Nanobody mutations against elongation factor 1-beta

The target was elongation factor 1-beta from the TACK group of archaea, possibly a single domain of it: MDKMARLIVTVKIMPSDINVNLKDVYEQLKSTLPKEYSVLNYEIVPIAFGLKSLLVNISMPEEKEGGTSELEDIISNMDNVQSVEVLRVSRTF

The starting nanobody, numbered sequentially along its chain, was: QVQLQESGGGLVAAGGSLRLSCAASGNIGIIFYRGWYRQAPGKERELVASISSRGKINYADSVKGRFTISRDNAKNTVYLAMASLKPEDTAVYYCAALLRQAPPGHPNRYTANLYWGQGTQVTVSS

Predicted complex (target, then binder):
């Protein structure tokens, strides 16, 4: 079957500063990603030193050339983002 | 391949002073945050003091005015000067660092990774 399966990618986004509003980062992510990505949900998780991270589940095409590279590039270049890490890649049916 | 080496703990009388040191070695990358946590018996680990890469310092309320965090970036070392020590300060003190590192094979893709030292005991006698 040639119908594209989708992946669910869990990314961990670290803010540039303790004062960054992670809910605003989440909303900016939704408006920034190309249409082939679907932002599903998020969670805010404490890390250390009063910093929190933003965990986001994102749906993307399984056969996207370069895998998650474009997604990571887009997120890493967003304002108020210090780093992005792909934690998990899961297949859907 | 990052190691945090603590030193300077020990036994001290109430009202006394100690200075803790924490040297970082290995593939450190870029230091995002450094600081000190402590854990007393039967209690959760708590943040004592932190310093960001940009020099922003934060202290727990219980140590403000008595403890001073500082750094020597040339030696990748962070310090905790502890003065006016109280029995309540008795704990294992842990150095912690949040480092920005590139994974192998991905030199332009940084992650933030949290590292802990082994801990050093501080005991304040009454």
């Amino acid at each position: 079957m040639d119908k594209m399966a989708r992946l669910i990618v869990t990314v961990k986004i670290m803010p540039s500063d303790i004062n960054v509003n992670l809910k605003d980062v989440y909303e900016q992510l939704k408006s920034t990603l190309p249409k082939e990505y679907s932002v599903l949900n998020y969670e805010i998780v404490p890390i250390a030193f009063g910093l929190k991270s933003l965990l986001v589940n994102i749906s993307m095409p399984e056969e996207k050339e370069g895998g998650t590279s474009e997604l990571e590039d887009i997120i890493s270049n967003m304002d108020n983002v210090q780093s992005v890490e792909v934690l998990r890649v899961s297949r859907t049916f | 391949q990052v190691q945090l080496q603590e030193s300077g703990g020990g036994l001290v009388a109430a009202g006394g002073s100690l200075r803790l040191s924490c040297a970082a070695s290995g593939n450190i990358g870029i230091i995002f945050y450094r600081g000190w946590y402590r854990q007393a018996p039967g209690k959760e680990r708590e943040l004592v003091a932190s310093i960001s890469s940009r020099g922003k310092i934060n202290y727990a309320d219980s140590v403000k005015g008595r403890f001073t965090i500082s750094r020597d970036n040339a030696k990748n070392t962070v310090y905790l000067a502890m003065a006016s020590l109280k029995p309540e300060d008795t704990a294992v003190y842990y150095c912690a660092a949040l480092l920005r590192q590139a994974p192998p094979g991905h030199p332009n893709r940084y992650t933030a990774n949290l590292y802990w030292g082994q801990g050093t005991q501080v005991t304040v006698s009454s």

Every structure and binding outcome described here came from computer prediction rather than measurement.

The first mutant was T111N, in CDR3, where the binder's Thr111 rested against the target's strand residue Glu85. The mutation was predicted to make the nanobody neither tighter nor looser than the starting design, which remained the running best. Asn111 also lay against Glu85, so one small, neutral, polar side chain seemed as useful as the other.

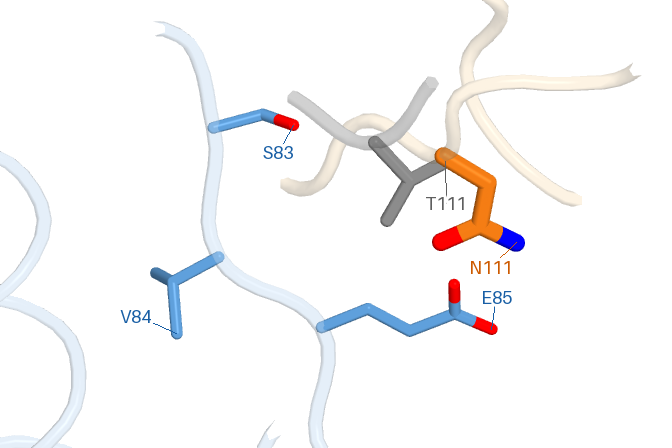
T111N is shown near the target's Ser83, Val84 and Glu85, with the old side chain in gray, the new one in orange and target residues in blue. Here and below, any dashes link polar atoms that lie close in one sampled model; only those that persist from model to model count as bonds in the text.

A102P changed a CDR3 alanine that had no consistent contact with the target. It was predicted to leave complex formation unaffected and was not kept. Pro102 made no lasting contact either, and the loop apparently tolerated its stiffer backbone.

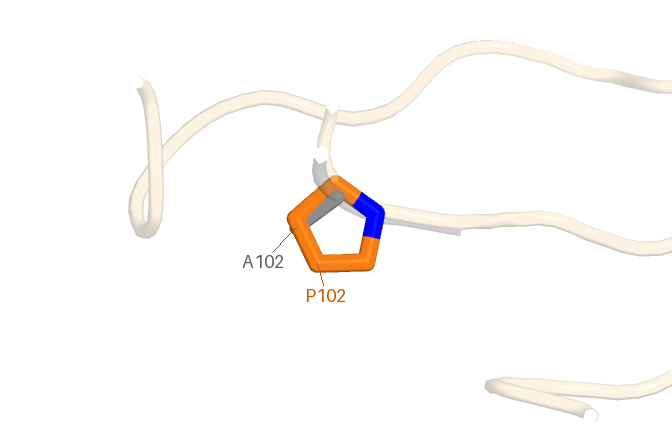
A102P is shown with no target residue near enough to draw.

R100K replaced the CDR3 arginine that leaned on the target's Gln82. The variant and the running best were predicted to bind about the same, so arginine stayed. Lys100 preserved the contact and added a hydrogen bond to the Gln82 backbone. Either long, positively charged side chain appeared to suit this spot.

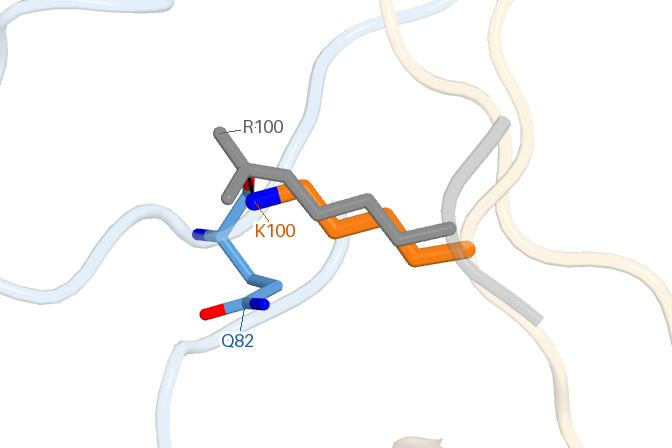
R100K is shown beside the target's Gln82.

G35Y/L98V altered two binder residues near the target's loop residue Phe49: Gly35 in CDR1 grazed it, and Leu98 in CDR3 sat against it. All told, the variant was predicted to bind much more weakly and was dropped. It could not be placed reliably on the target. Tyrosine may have filled space that Phe49 needed, or the shorter valine may have fallen short of the ring, but the effects could not be separated.

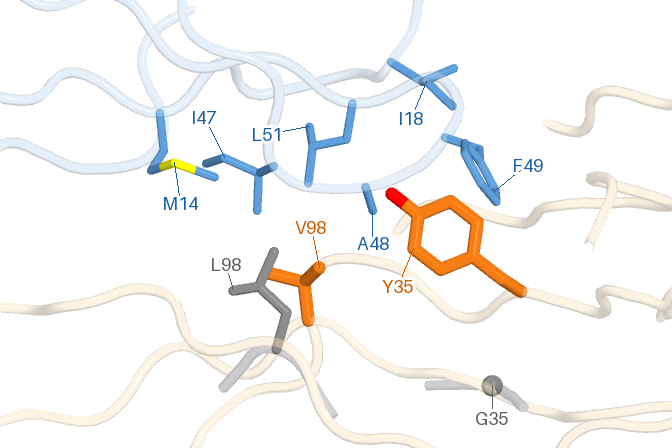
G35Y/L98V is shown with the target's Met14, Ile18, Ile47, Ala48, Phe49 and Leu51.

S50D/L98E put acids in place of the binder's Ser50, in CDR2, and Leu98, both of which touched the target's Phe49. The pair was predicted to make a far looser binder than the running best and was discarded. No dependable complex emerged. Burying a carboxylate beside an aromatic ring costs it its surrounding water, a plausible penalty at either position.

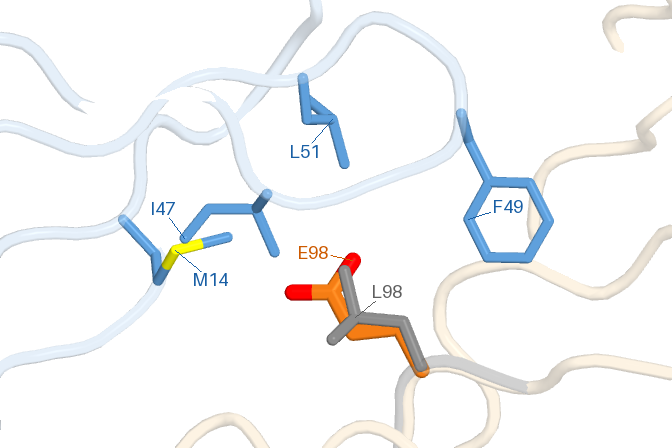
L98E is shown near the target's Met14, Ile47, Phe49 and Leu51, with the variant overlaid on the earlier design's pose.

Y33V shortened the CDR1 tyrosine that lay across the target's Phe49 and Leu51. It was predicted to disfavor complex formation, and tyrosine was retained. The mutant's position on the target was uncertain. Valine is hydrophobic but probably lacked the reach and broad face with which the ring covered this nonpolar patch.

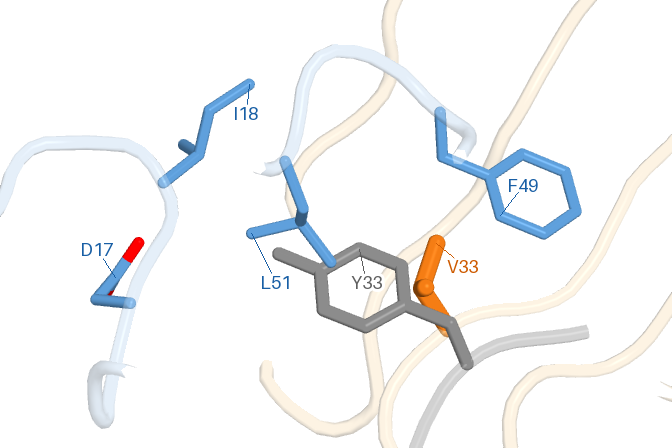
Y33V is shown with the target's Asp17, Ile18, Phe49 and Leu51.

A112V enlarged the CDR3 alanine that touched the target's strand residue Met14. Against the running best, the variant was predicted to bind tighter, and it took over that role. Val112 met the same methionine. Its extra methyl groups probably buried more nonpolar surface against that flexible, hydrophobic side chain.

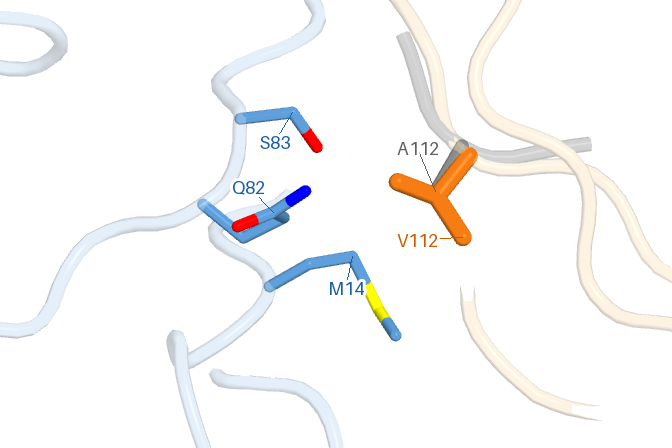
A112V is shown with the target's Met14, Gln82 and Ser83.

Y110F, made on the design carrying A112V, removed the hydroxyl from a CDR3 tyrosine that only brushed the target's Ser83 and Val84. The variant was predicted to bind no differently and was not adopted. Phe110 remained just as peripheral, suggesting that the hydroxyl contributed little.

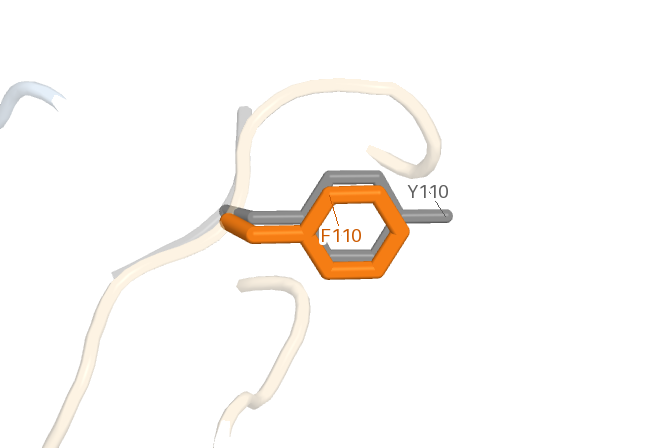
Y110F is shown with no target residue within drawing range.

Y110D exchanged that same tyrosine, at the edge of the target's Ser83 and Val84, for a small acid. The predicted binder was neither tighter nor looser than the running best, so tyrosine stayed. Asp110 also just skimmed those residues. With both a nonpolar ring and a charge accepted, this side chain seemed largely irrelevant to the interface.

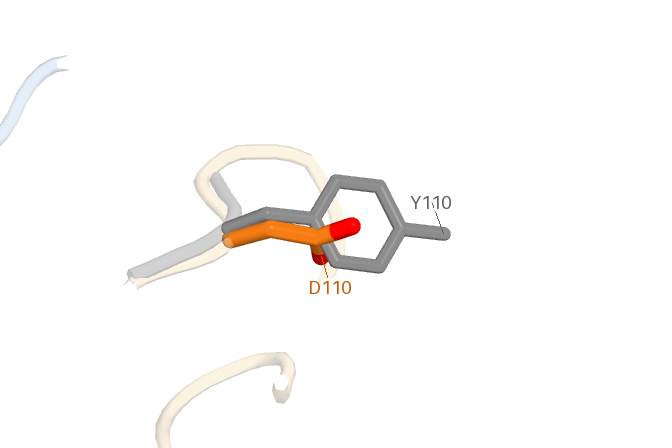
Y110D is shown with no target residue close enough to appear.

F32P/Y33L replaced adjacent aromatics in CDR1. The binder's Phe32 contacted the target's Ser16, Leu51 and Gln82, while Tyr33 in the running best lay against the target's Phe49. The pair was predicted to disfavor complex formation strongly and was set aside. The model found no convincing arrangement for the complex. Losing both rings probably removed much of the loop's contact surface, and proline may also have distorted its backbone.

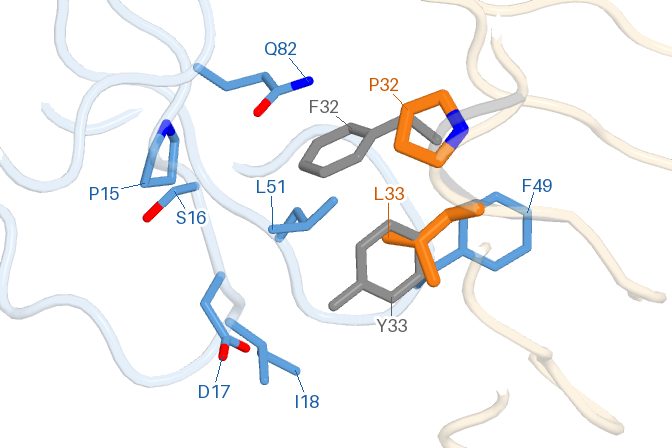
F32P/Y33L is shown near the target's Ser16, Ile18, Phe49, Leu51 and Gln82, with the variant superimposed on the earlier design's pose.

P103I/T111R changed two CDR3 residues: Pro103, which had no regular target contact, and Thr111, which rested against the target's Glu85. The variant was predicted to bind tighter than the running best and replaced it. Ile103 now touched Glu85, Arg111 kept its contact and formed a salt bridge to that acid, and the binder's Val112 gained a backbone hydrogen bond to the target's Lys12. Charge pairing could explain why this mutant helped where the neutral Asn111 had not, but the isoleucine may have contributed as well.

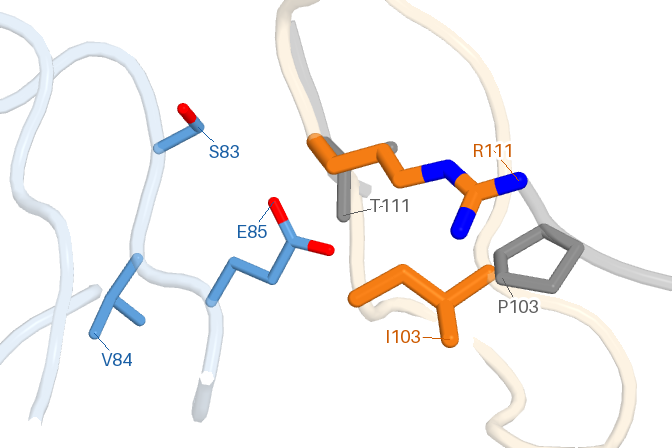
P103I/T111R is shown with the target's Ser83, Val84 and Glu85.

R109H, built on A112V/P103I/T111R, replaced a CDR3 arginine that lay along the target's Glu72 and formed salt bridges with it and Asp73, both in a helix. Overall, the variant was predicted to bind about as well, and arginine was kept. His109 still leaned on Glu72 and hydrogen bonded to Asp73, while the binder's Leu98 lost a contact it had by then with the target's Ile47. A polar partner for these acids seemed sufficient, even without salt bridges.

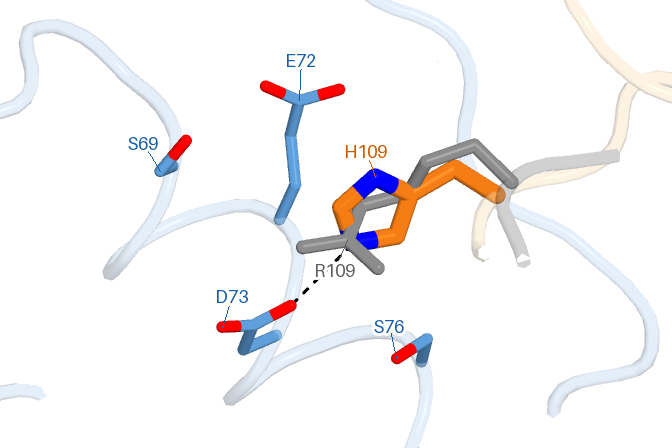
R109H is shown with the target's Ser69, Glu72, Asp73 and Ser76.

A97P placed proline at the base of CDR3, where alanine made only a glancing contact with the target's Phe49. It was predicted to make a looser binder than the running best and was not carried forward. Pro97 had no persistent target contact, and its neighbors suffered too: the binder's Ala96 and Leu98 both lost Phe49, and Leu98 also lost the target's Ile47. Proline probably bent the backbone that held those side chains in position.

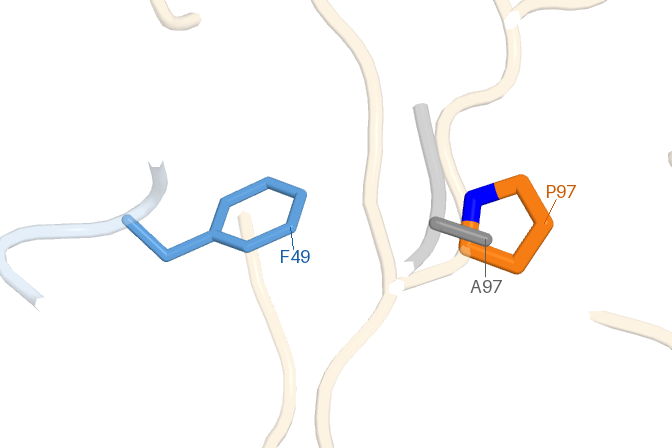
A97P is shown beside the target's Phe49.

F32I/I103V trimmed the binder's Phe32, which touched the target's Ser16, Leu51 and Gln82, and Ile103, which touched the target's Glu85. The pair was predicted to disfavor complex formation and was dropped. Ile32 retained only a faint contact with Gln82, and Val103 no longer reliably reached the target. The binder's Val112 lost its backbone hydrogen bond to the target's Lys12, although Leu98 picked up the target's Ala48. Both smaller side chains seemed too short, and either could have caused the decline.

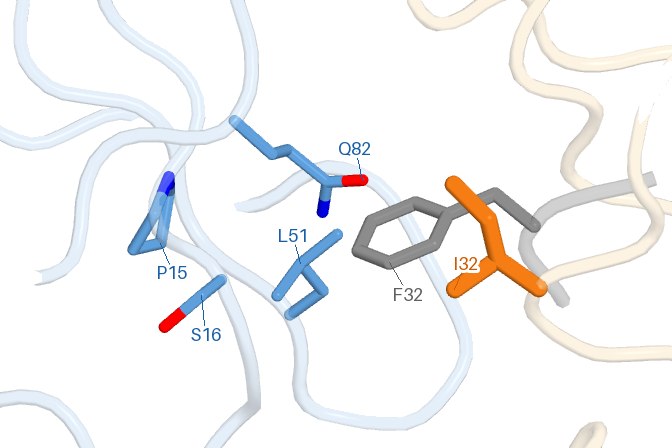
F32I is shown with the target's Pro15, Ser16, Leu51 and Gln82.

A96P/R111Y changed the CDR3 residues Ala96, which touched the target's Phe49, and Arg111, which formed the salt bridge to the target's Glu85. Compared with the running best, the variant was predicted to bind far more weakly, and it was discarded. Pro96 and Tyr111 still contacted their respective partners, but the salt bridge disappeared, as did the backbone hydrogen bond from the binder's Val112 to the target's Lys12. Lost charge pairing, strain from proline or both could have been responsible.

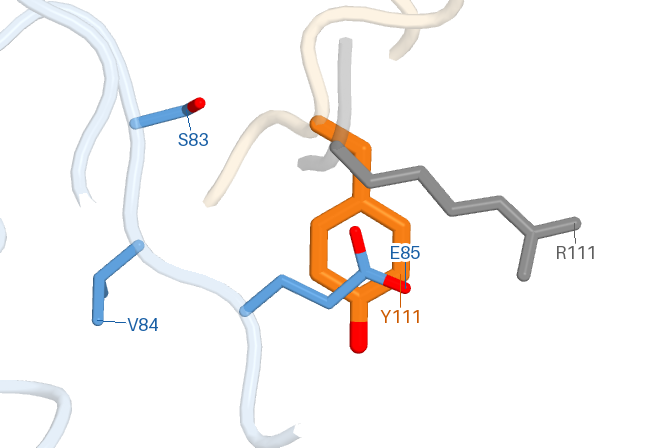
R111Y is shown with the target's Ser83, Val84 and Glu85.

R109L/N113D replaced the binder's Arg109, paired with the target's Glu72 and Asp73, and Asn113, which lightly touched the target's Lys12. On balance, the variant was predicted to bind more weakly and was not kept. Leu109 rested against Glu72 but, unlike arginine or histidine, offered the acids no polar partner. Asp113 gained a salt bridge to Lys12 yet also sat near the target's negatively charged Glu85. Either drawback may have outweighed the new bridge.

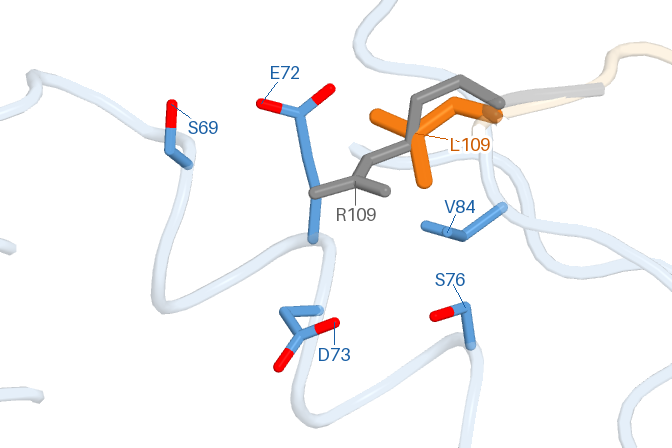
R109L is shown with the target's Ser69, Glu72, Asp73, Ser76 and Val84.

G35R/R100Y substituted the binder's Gly35, at the fringe of the target's Phe49, and Arg100, which leaned on the target's Gln82. It was predicted to give a much looser binder than the running best, which stood. No trustworthy binding geometry was obtained. As with the earlier tyrosine at position 35, a large side chain may have crowded Phe49, though neither substitution was tested alone and Tyr100 could also have been at fault.

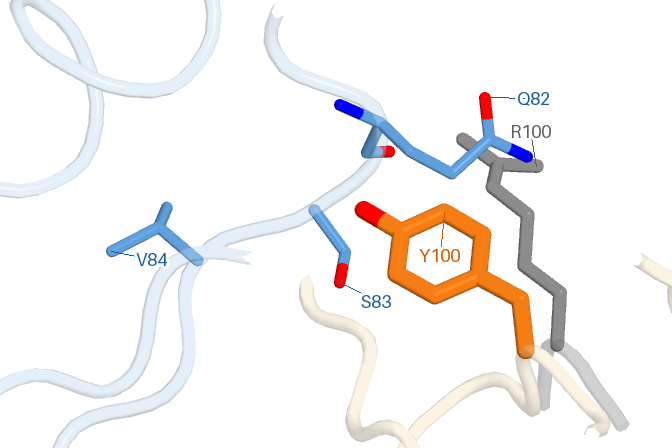
R100Y is shown near the target's Gln82, Ser83 and Val84, with the variant placed on the earlier design's pose.

H106R replaced a CDR3 histidine that had no stable contact with the target. It was predicted to favor complex formation and became the running best. Arg106 formed a salt bridge with the target's Glu72, and the binder's Arg109 gained a hydrogen bond to the backbone of the target's Ser69. The longer, reliably charged side chain probably reached the acidic helix and helped settle the loop against it.

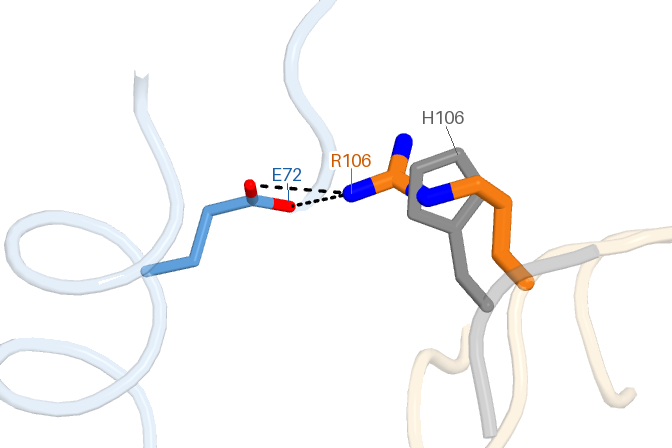
H106R is shown with the target's Glu72.

The best design overall carried P103I/H106R/T111R/A112V. It was predicted to bind far better than the starting nanobody, and its interface was modelled with confidence.

Its sequence was: QVQLQESGGGLVAAGGSLRLSCAASGNIGIIFYRGWYRQAPGKERELVASISSRGKINYADSVKGRFTISRDNAKNTVYLAMASLKPEDTAVYYCAALLRQAIPGRPNRYRVNLYWGQGTQVTVSS

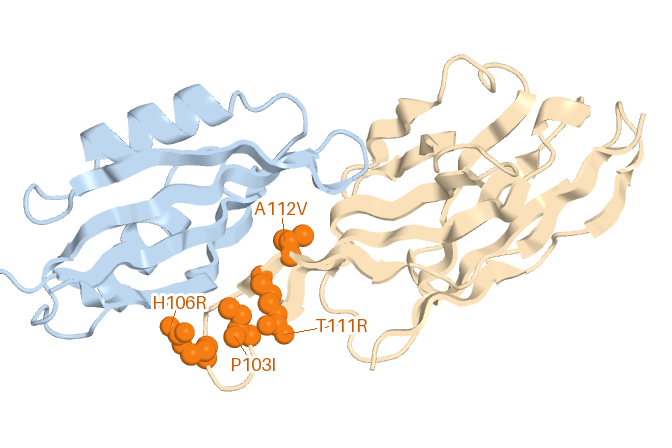
The final complex is shown with the target in pale blue, the binder in pale orange and the side chains that differ from the start as orange spheres.

The predictions favored a snug, uncharged pocket for the target's Phe49, lined by the binder's Tyr33, Tyr37, Leu47, Ser50, Ala96 and Leu98, with Tyr37 also hydrogen bonding to the Phe49 backbone. They favored aromatic rings at binder positions 32 and 33, covering the target's Leu51 and its neighbors, and valine over alanine at 112, against the target's Met14. The binder's Leu114 added a nonpolar contact with the target's Ala48.

On the acidic part of the target, the predictions favored positive charge: arginine at binder position 106 for Glu72, and arginine at 111, tested together with isoleucine at 103, for Glu85. Position 109 accepted arginine or histidine opposite the target's Glu72 and Asp73, and position 100 accepted arginine or lysine beside the target's Gln82. Positions 102 and 110 tolerated the changes tried but gained nothing.

The predictions argued against shrinking Tyr33 or putting proline at binder position 97. With less certainty, because the mutations came in pairs, they also argued against bulk at 35, acids in the Phe49 pocket, a smaller residue at 32, proline at 96, and removing the polar partners of the target's acids or placing a negative charge near its Glu85.